Interviewer: The target is a CdiI immunity protein domain-containing protein from Chryseobacterium: MSFEKDFPRLVQFFGAYFPDADFEDLTDEEIVSEYVSKHKKYDNYQKIIQLIKDIEKLINNIDYYWEEVGDEANRYFENSQDALKWLNMIKKELEK

The starting minibinder is: SVDELLAFAVSLRKELRREARRAAPDLAPTPDPARGRLHVPPGSPEEEVREFFRVVFKRILAL

This is the structural model for those sequences.
Amino acid sequence: MSFEKDFPRLVQFFGAYFPDADFEDLTDEEIVSEYVSKHKKYDNYQKIIQLIKDIEKLINNIDYYWEEVGDEANRYFENSQDALKWLNMIKKELEK
Amino acid sequence: SVDELLAFAVSLRKELRREARRAAPDLAPTPDPARGRLHVPPGSPEEEVREFFRVVFKRILAL
């Protein structure tokens, strides 16, 4: 199973917003907070809701995908639990 | 649309990153556990891809 085929919106989200954080001096929490603020400003709540649903599905299958998650976001995870903590943080920020 | 541009740019960066790693395996990114990130060697093909797409994504996301 391919992460890109199973989670195309997350591949786009992770790949677009997280690899460049090193250049902007932002924490991952701040990256997500800016995404939420922007999409609420444009009344685009459906994109946020869909990302939350996709993350919930990914969390239920994280043992299969955690390495690819790190590769897409340019993040290093030592194991699936490390990636799970990261995903729970992202979900919490999206829910605000 | 902006979504179509993002999807294209993400897909293209992935393809070019794979090519960079294949072309210069000795210069592939390595774990940096202290930062929770991957270290990309200076002057590597992967660094060039990363810098190019930093600009690309910045412009797409400003639309």
């Amino acid at each position: 199973m391919s992460f890109e085929k199973d989670f195309p919106r997350l591949v786009q989200f992770f790949g677009a917003y997280f690899p460049d954080a090193d250049f902007e001096d932002l924490t991952d929490e701040e990256i997500v907070s800016e995404y939420v603020s922007k999409h609420k400003k444009y009344d685009n709540y459906q994109k946020i809701i869909q990302l939350i649903k996709d993350i919930e599905k990914l969390i239920n299958n994280i043992d299969y995908y955690w390495e690819e998650v790190g590769d897409e976001a340019n993040r290093y995870f030592e194991n699936s639990q490390d990636a799970l903590k990261w995903l729970n943080m992202i979900k919490k920020e999206l829910e605000k | 649309s902006v979504d179509e541009l993002l999807a294209f740019a993400v897909s293209l960066r992935k393809e070019l990153r794979r090519e960079a790693r294949r072309a210069a395996p000795d210069l592939a990114p390595t774990p940096d556990p202290a930062r929770g990130r991957l270290h990309v060697p200076p002057g590597s093909p992967e660094e060039e891809v990363r810098e190019f797409f930093r600009v690309v994504f910045k412009r797409i996301l400003a639309l």

Designer: All structures and effects on binding here are computed, not measured.

Interviewer: The first mutant combines R37M and K58R. Binder R37 forms salt bridges with target D22 and D28 beside the like-charged R75, while K58 grazes target E24. Is binding tightened or loosened?

Designer: Neither appreciably, by the prediction, so the starting design remains the parent. M37 packs against target D22 and R75, and R58 pairs with target E24. Lost and gained salt bridges may offset each other.

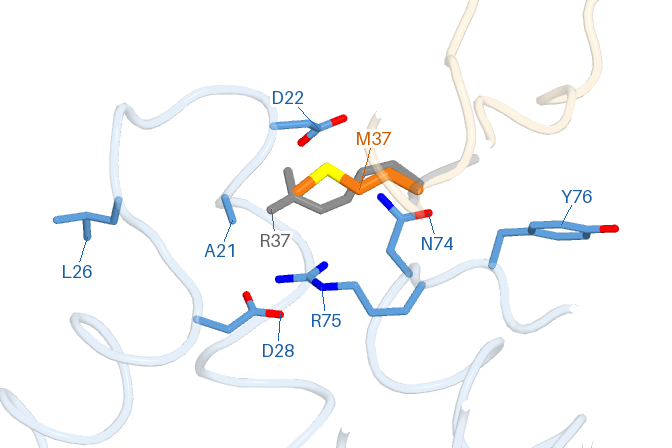
R37M near target D22, D28 and R75, with the old side chain gray, the new one orange and target residues blue. Each close-up shows one of several predicted models, with close polar atoms joined by dashes; only those that persist from model to model count as bonds in the text.

Interviewer: Binder K14, in the first helix, pairs with target E4 and E72. After K14A, does the binder attach better?

Designer: Yes, far better in the model, and this becomes the parent. A14 rests against target E4, and the binder shifts, bringing its L6 onto target R9 and its V10 onto target E4 and P8. Trimming the lysine probably allows a fit worth more than its salt bridges.

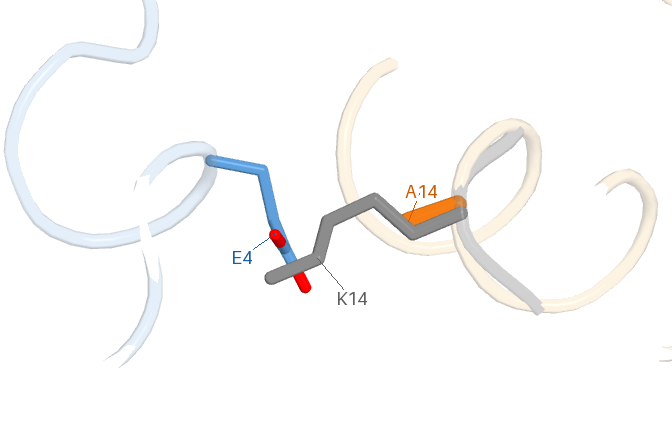
K14A beside target E4, with the old binder laid onto the new pose.

Interviewer: In the second helix, R50 holds target D71 by a salt bridge and a hydrogen bond to its backbone, while K58 lies against target A16 and Y17. Your verdict on R50N with K58W?

Designer: Much looser, as predicted. N50 has no steady contact, although W58 keeps the packing, reaches target K38 and hydrogen-bonds to the target's A16 backbone. Losing the arginine is a plausible cause, but the replacements aren't separated.

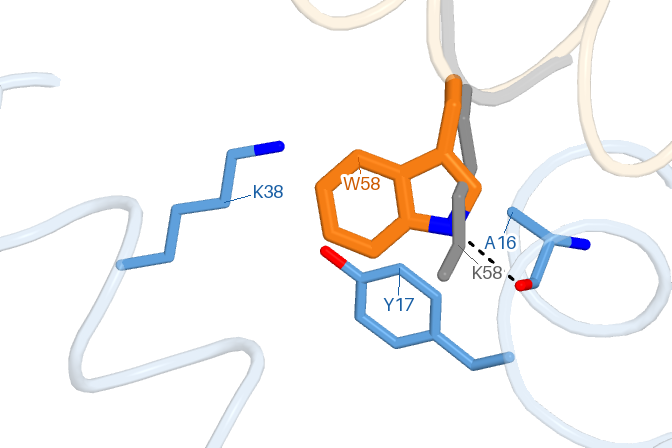
K58W with target A16, Y17 and K38.

Interviewer: Binder R21 also pairs with target D71. How would you classify the effect of R21W?

Designer: Predicted binding is decreased. Tryptophan lies against that aspartate but cannot complement its charge, which probably explains the loss.

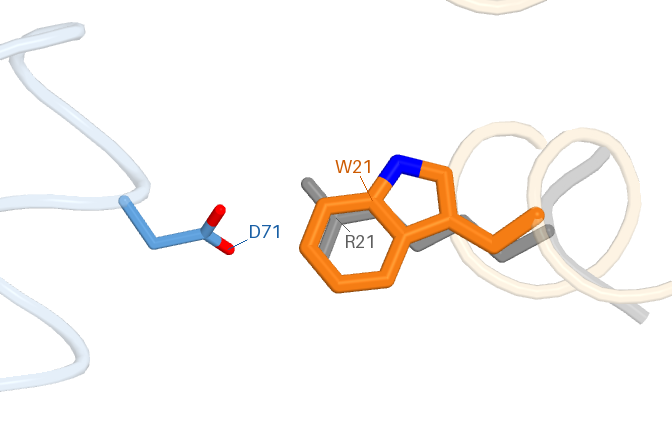
R21W beside target D71.

Interviewer: On the binder's second strand, R37 pairs with target D22, and L38 touches target N74. Do R37I and L38H together tighten or loosen binding?

Designer: They loosen it greatly, by the look of the model. I37 meets target N74, H38 meets target Y76, and the binder shifts, losing the first-helix contacts gained with K14A. Neither replacement can be blamed individually.

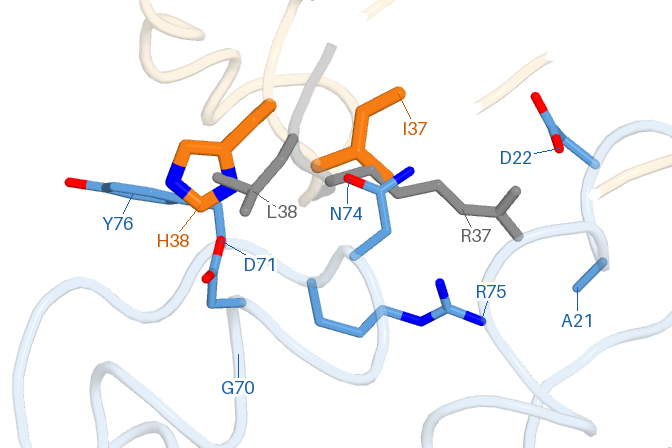
R37I and L38H near target D22, N74, R75 and Y76.

Interviewer: Binder F57 covers target V11, Q12, G15 and A16. Does F57T make it attach better?

Designer: No, it is predicted to attach far less well. Of those residues, threonine reaches only A16, and the pose shifts. It seems too small to cover this stretch of target helix.

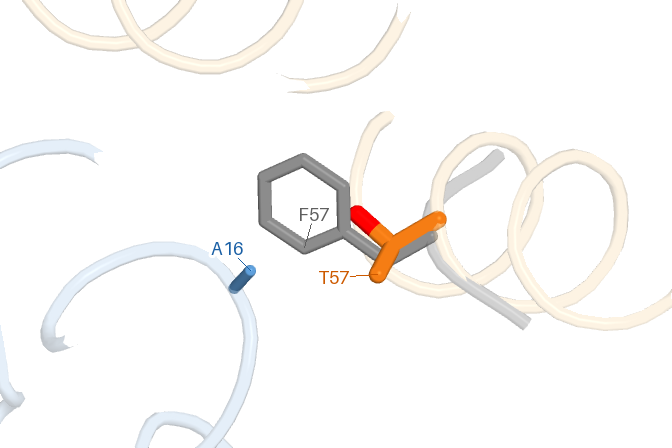
F57T beside target A16, with the old binder laid onto the new pose.

Interviewer: Binder I60 just brushes target Q12. Is I60L tighter, looser or the same?

Designer: About the same in the prediction, so the parent stays. Leucine makes equally little contact, suggesting a peripheral position.

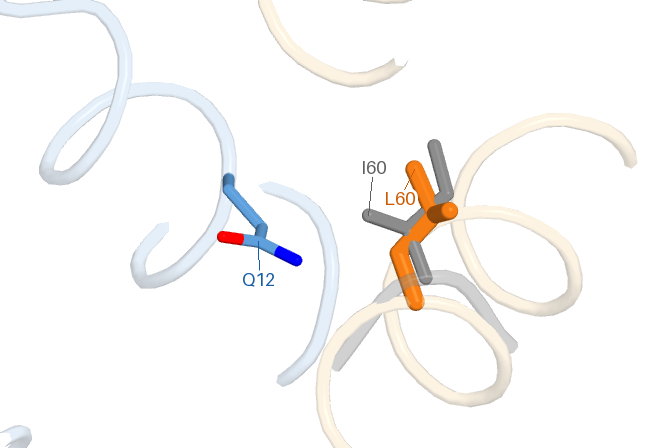
I60L beside target Q12.

Interviewer: K58Y replaces the lysine lying against target A16 and Y17. Is binding increased, decreased or unchanged?

Designer: Increased, as computed, and this mutant becomes the parent. Tyrosine touches the same two residues. Its ring may fit them more snugly, but the contacts alone don't explain the gain.

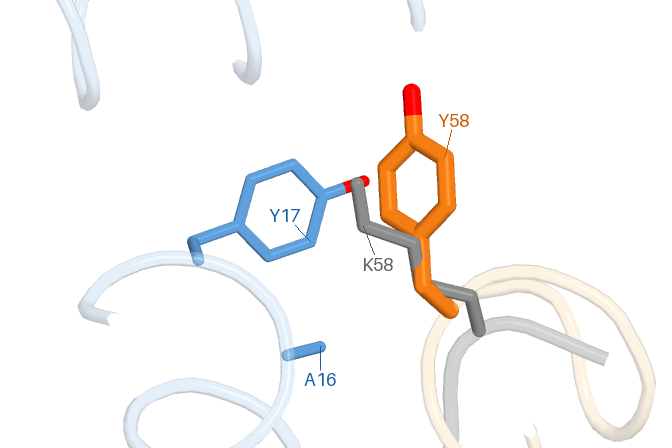
K58Y with target A16 and Y17.

Interviewer: R50M changes only the second-helix arginine that holds target D71. Tightened or loosened?

Designer: Greatly loosened, the model suggests. The mutant cannot be placed reliably, so its contacts are unknown. Methionine, like asparagine earlier, lacks the positive charge, so that salt bridge may be an anchor.

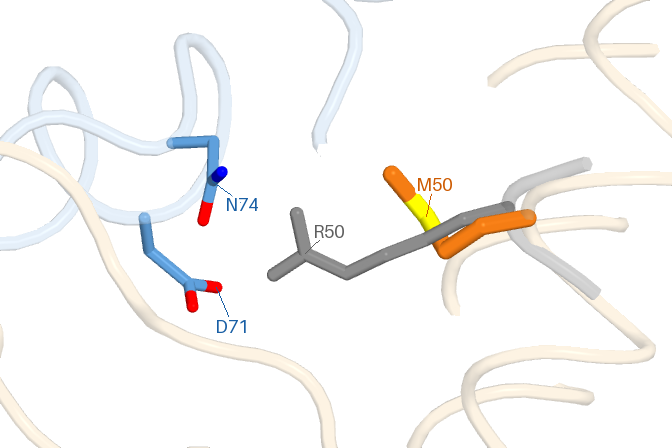
R50M near target D71 and N74, with the mutant laid onto the parent's pose.

Interviewer: Binder R13, in the first helix, forms a salt bridge with target E72. Is attachment better after R13M?

Designer: No, it is expected to be worse. Methionine only skims target V11 and E72, apparently offering too little packing to repay the lost charge pair.

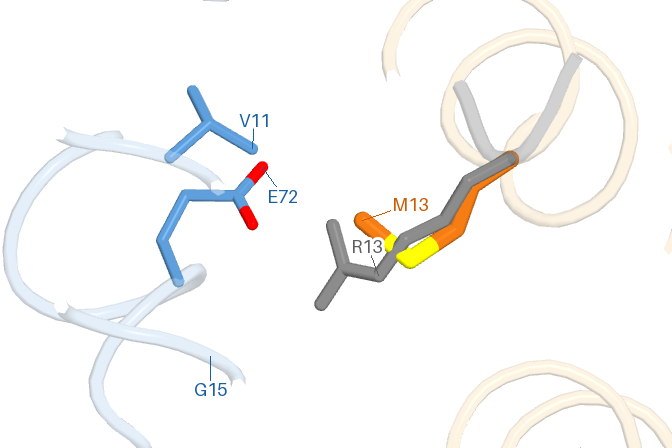
R13M with target V11, G15 and E72.

Interviewer: Binder Y58 rests on target A16 and Y17, and L61 hardly reaches target Q12. What is the verdict on Y58K with L61D?

Designer: Tighter in the prediction, making this the parent. K58 keeps the packing and pairs with target D20. D61 hydrogen-bonds to target Y17 and forms a salt bridge and a backbone hydrogen bond with target K47. Since lysine is restored, only L61D distinguishes this from the earlier K14A parent, suggesting that aspartate suits this polar, positively charged spot.

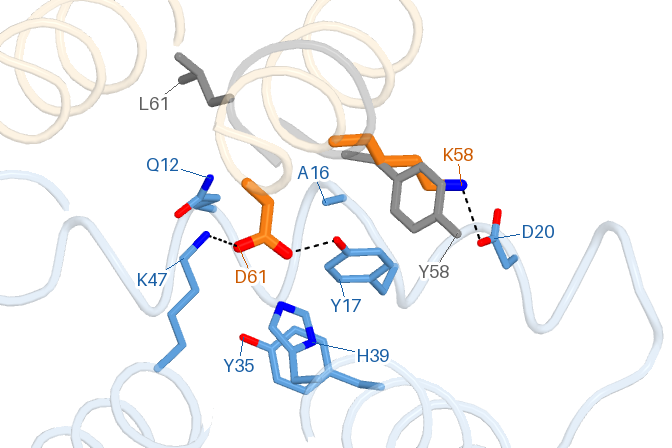
L61D and Y58K near target A16, Y17, D20 and K47, with the old binder laid onto the new pose.

Interviewer: That binder K58 now contacts target A16, Y17 and D20. How do you classify K58Q?

Designer: Modelled binding is essentially unchanged, and lysine stays. Glutamine loses the salt bridge but retains the packing and hydrogen-bonds to the target's A16 backbone, so charge here looks dispensable.

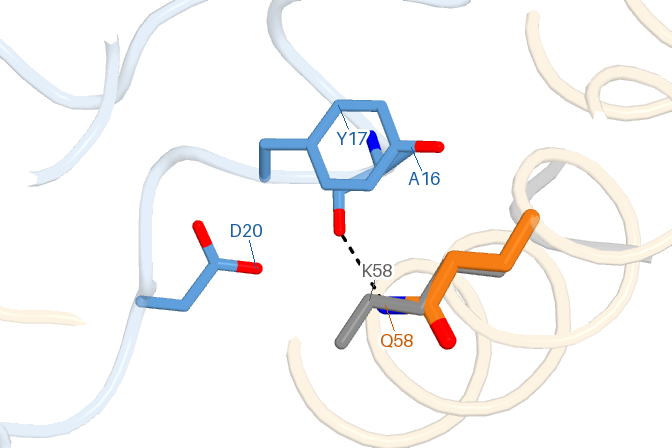
K58Q with target A16, Y17 and D20.

Interviewer: Binder G36, on the second strand, hydrogen-bonds backbone to backbone with target Y76. Does G36Y tighten or loosen binding?

Designer: It loosens predicted binding sharply. The backbone bond survives and tyrosine reaches target F77 and D82, but binder P33 leaves target Y76, and binder R37 trades target D22 for D28. Accommodating a side chain may disturb the neighbours.

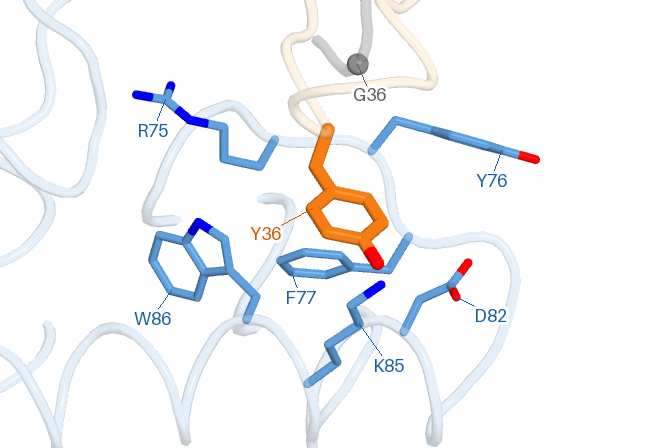
G36Y near target Y76, F77 and D82.

Interviewer: F57I replaces the ring spanning target V11, Q12, G15 and A16. Does the binder attach better?

Designer: No, far less well in the model. Isoleucine keeps the other contacts but loses target V11. Together with threonine, this suggests that the site needs a broad, flat side chain, and hydrophobicity alone is insufficient.

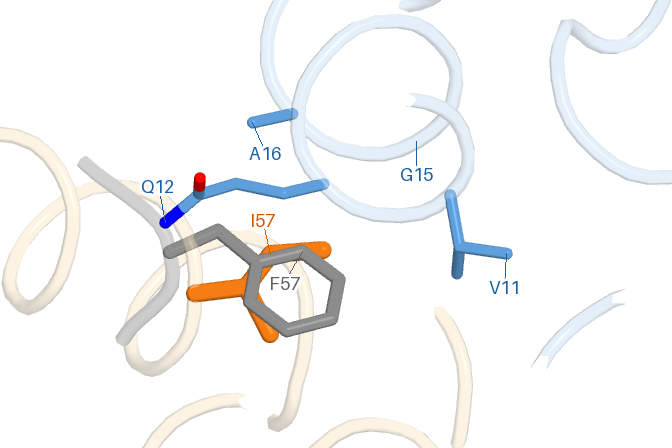
F57I with target V11, Q12, G15 and A16.

Interviewer: Binder R13 pairs with target E72, while V40, in a binder loop, grazes target N74. R13Y with V40T: tighter, looser or the same?

Designer: Much the same, as computed, so neither is kept. Y13 packs against target V11, T40 remains marginal, and binder R50 loses its salt bridge but bonds to the target's E72 backbone. Tyrosine may compensate better than methionine did, though its effect isn't isolated.

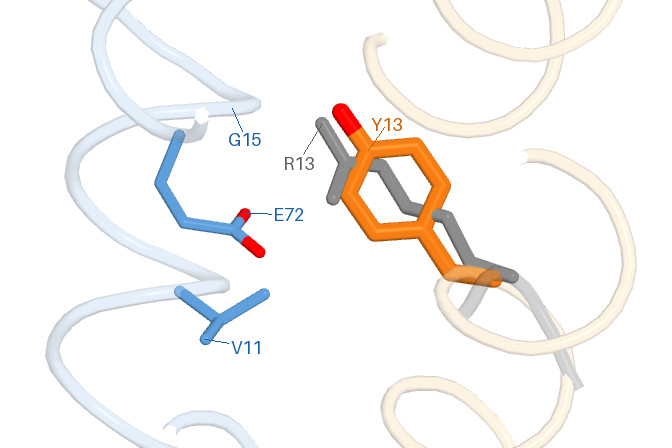
R13Y with target V11, G15 and E72.

Interviewer: G36S replaces the glycine bonded to target Y76. Is binding increased, decreased or unchanged?

Designer: Greatly decreased, by the prediction, and no trustworthy pose emerges. With both serine and tyrosine faring badly, this position may need glycine's small size or backbone freedom.

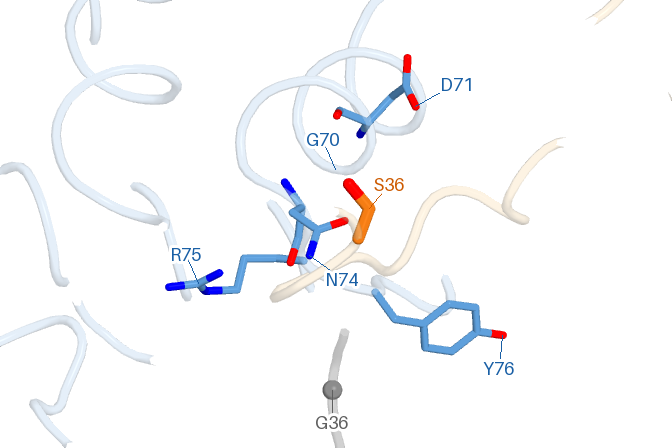
G36S near target N74, R75 and Y76, with the mutant laid onto the parent's pose.

Interviewer: Which design is best overall?

Designer: The one carrying K14A and L61D, predicted to bind far better than the start, with a confidently modelled interface: SVDELLAFAVSLRAELRREARRAAPDLAPTPDPARGRLHVPPGSPEEEVREFFRVVFKRIDAL

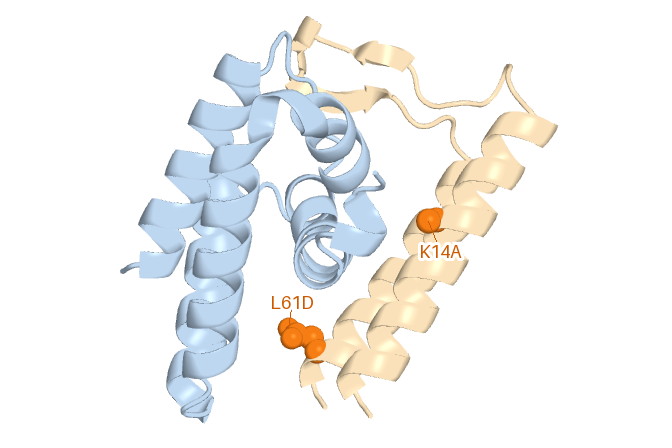
The final complex, with the target pale blue, the binder pale orange and the K14A and L61D side chains as orange spheres.

Interviewer: What does this target want from a binder?

Designer: The predictions favor arginines facing the target's acidic D71 and E72, at binder positions 13, 21 and 50. Binder R17 joins them but is untested. They also favor phenylalanine at 57 across the target helix from V11 to A16, and glycine at 36 against the target's Y76 backbone. A small alanine suits binder position 14, and aspartate suits 61, beside target Y17 and K47. Binder position 58 is more forgiving, accepting lysine, glutamine or tyrosine.

They argue against adding a side chain at 36, shrinking the ring at 57, or removing those arginines without compensating contacts. Yet a salt bridge is not always worth keeping: at binder position 14, giving up two brings a large predicted gain.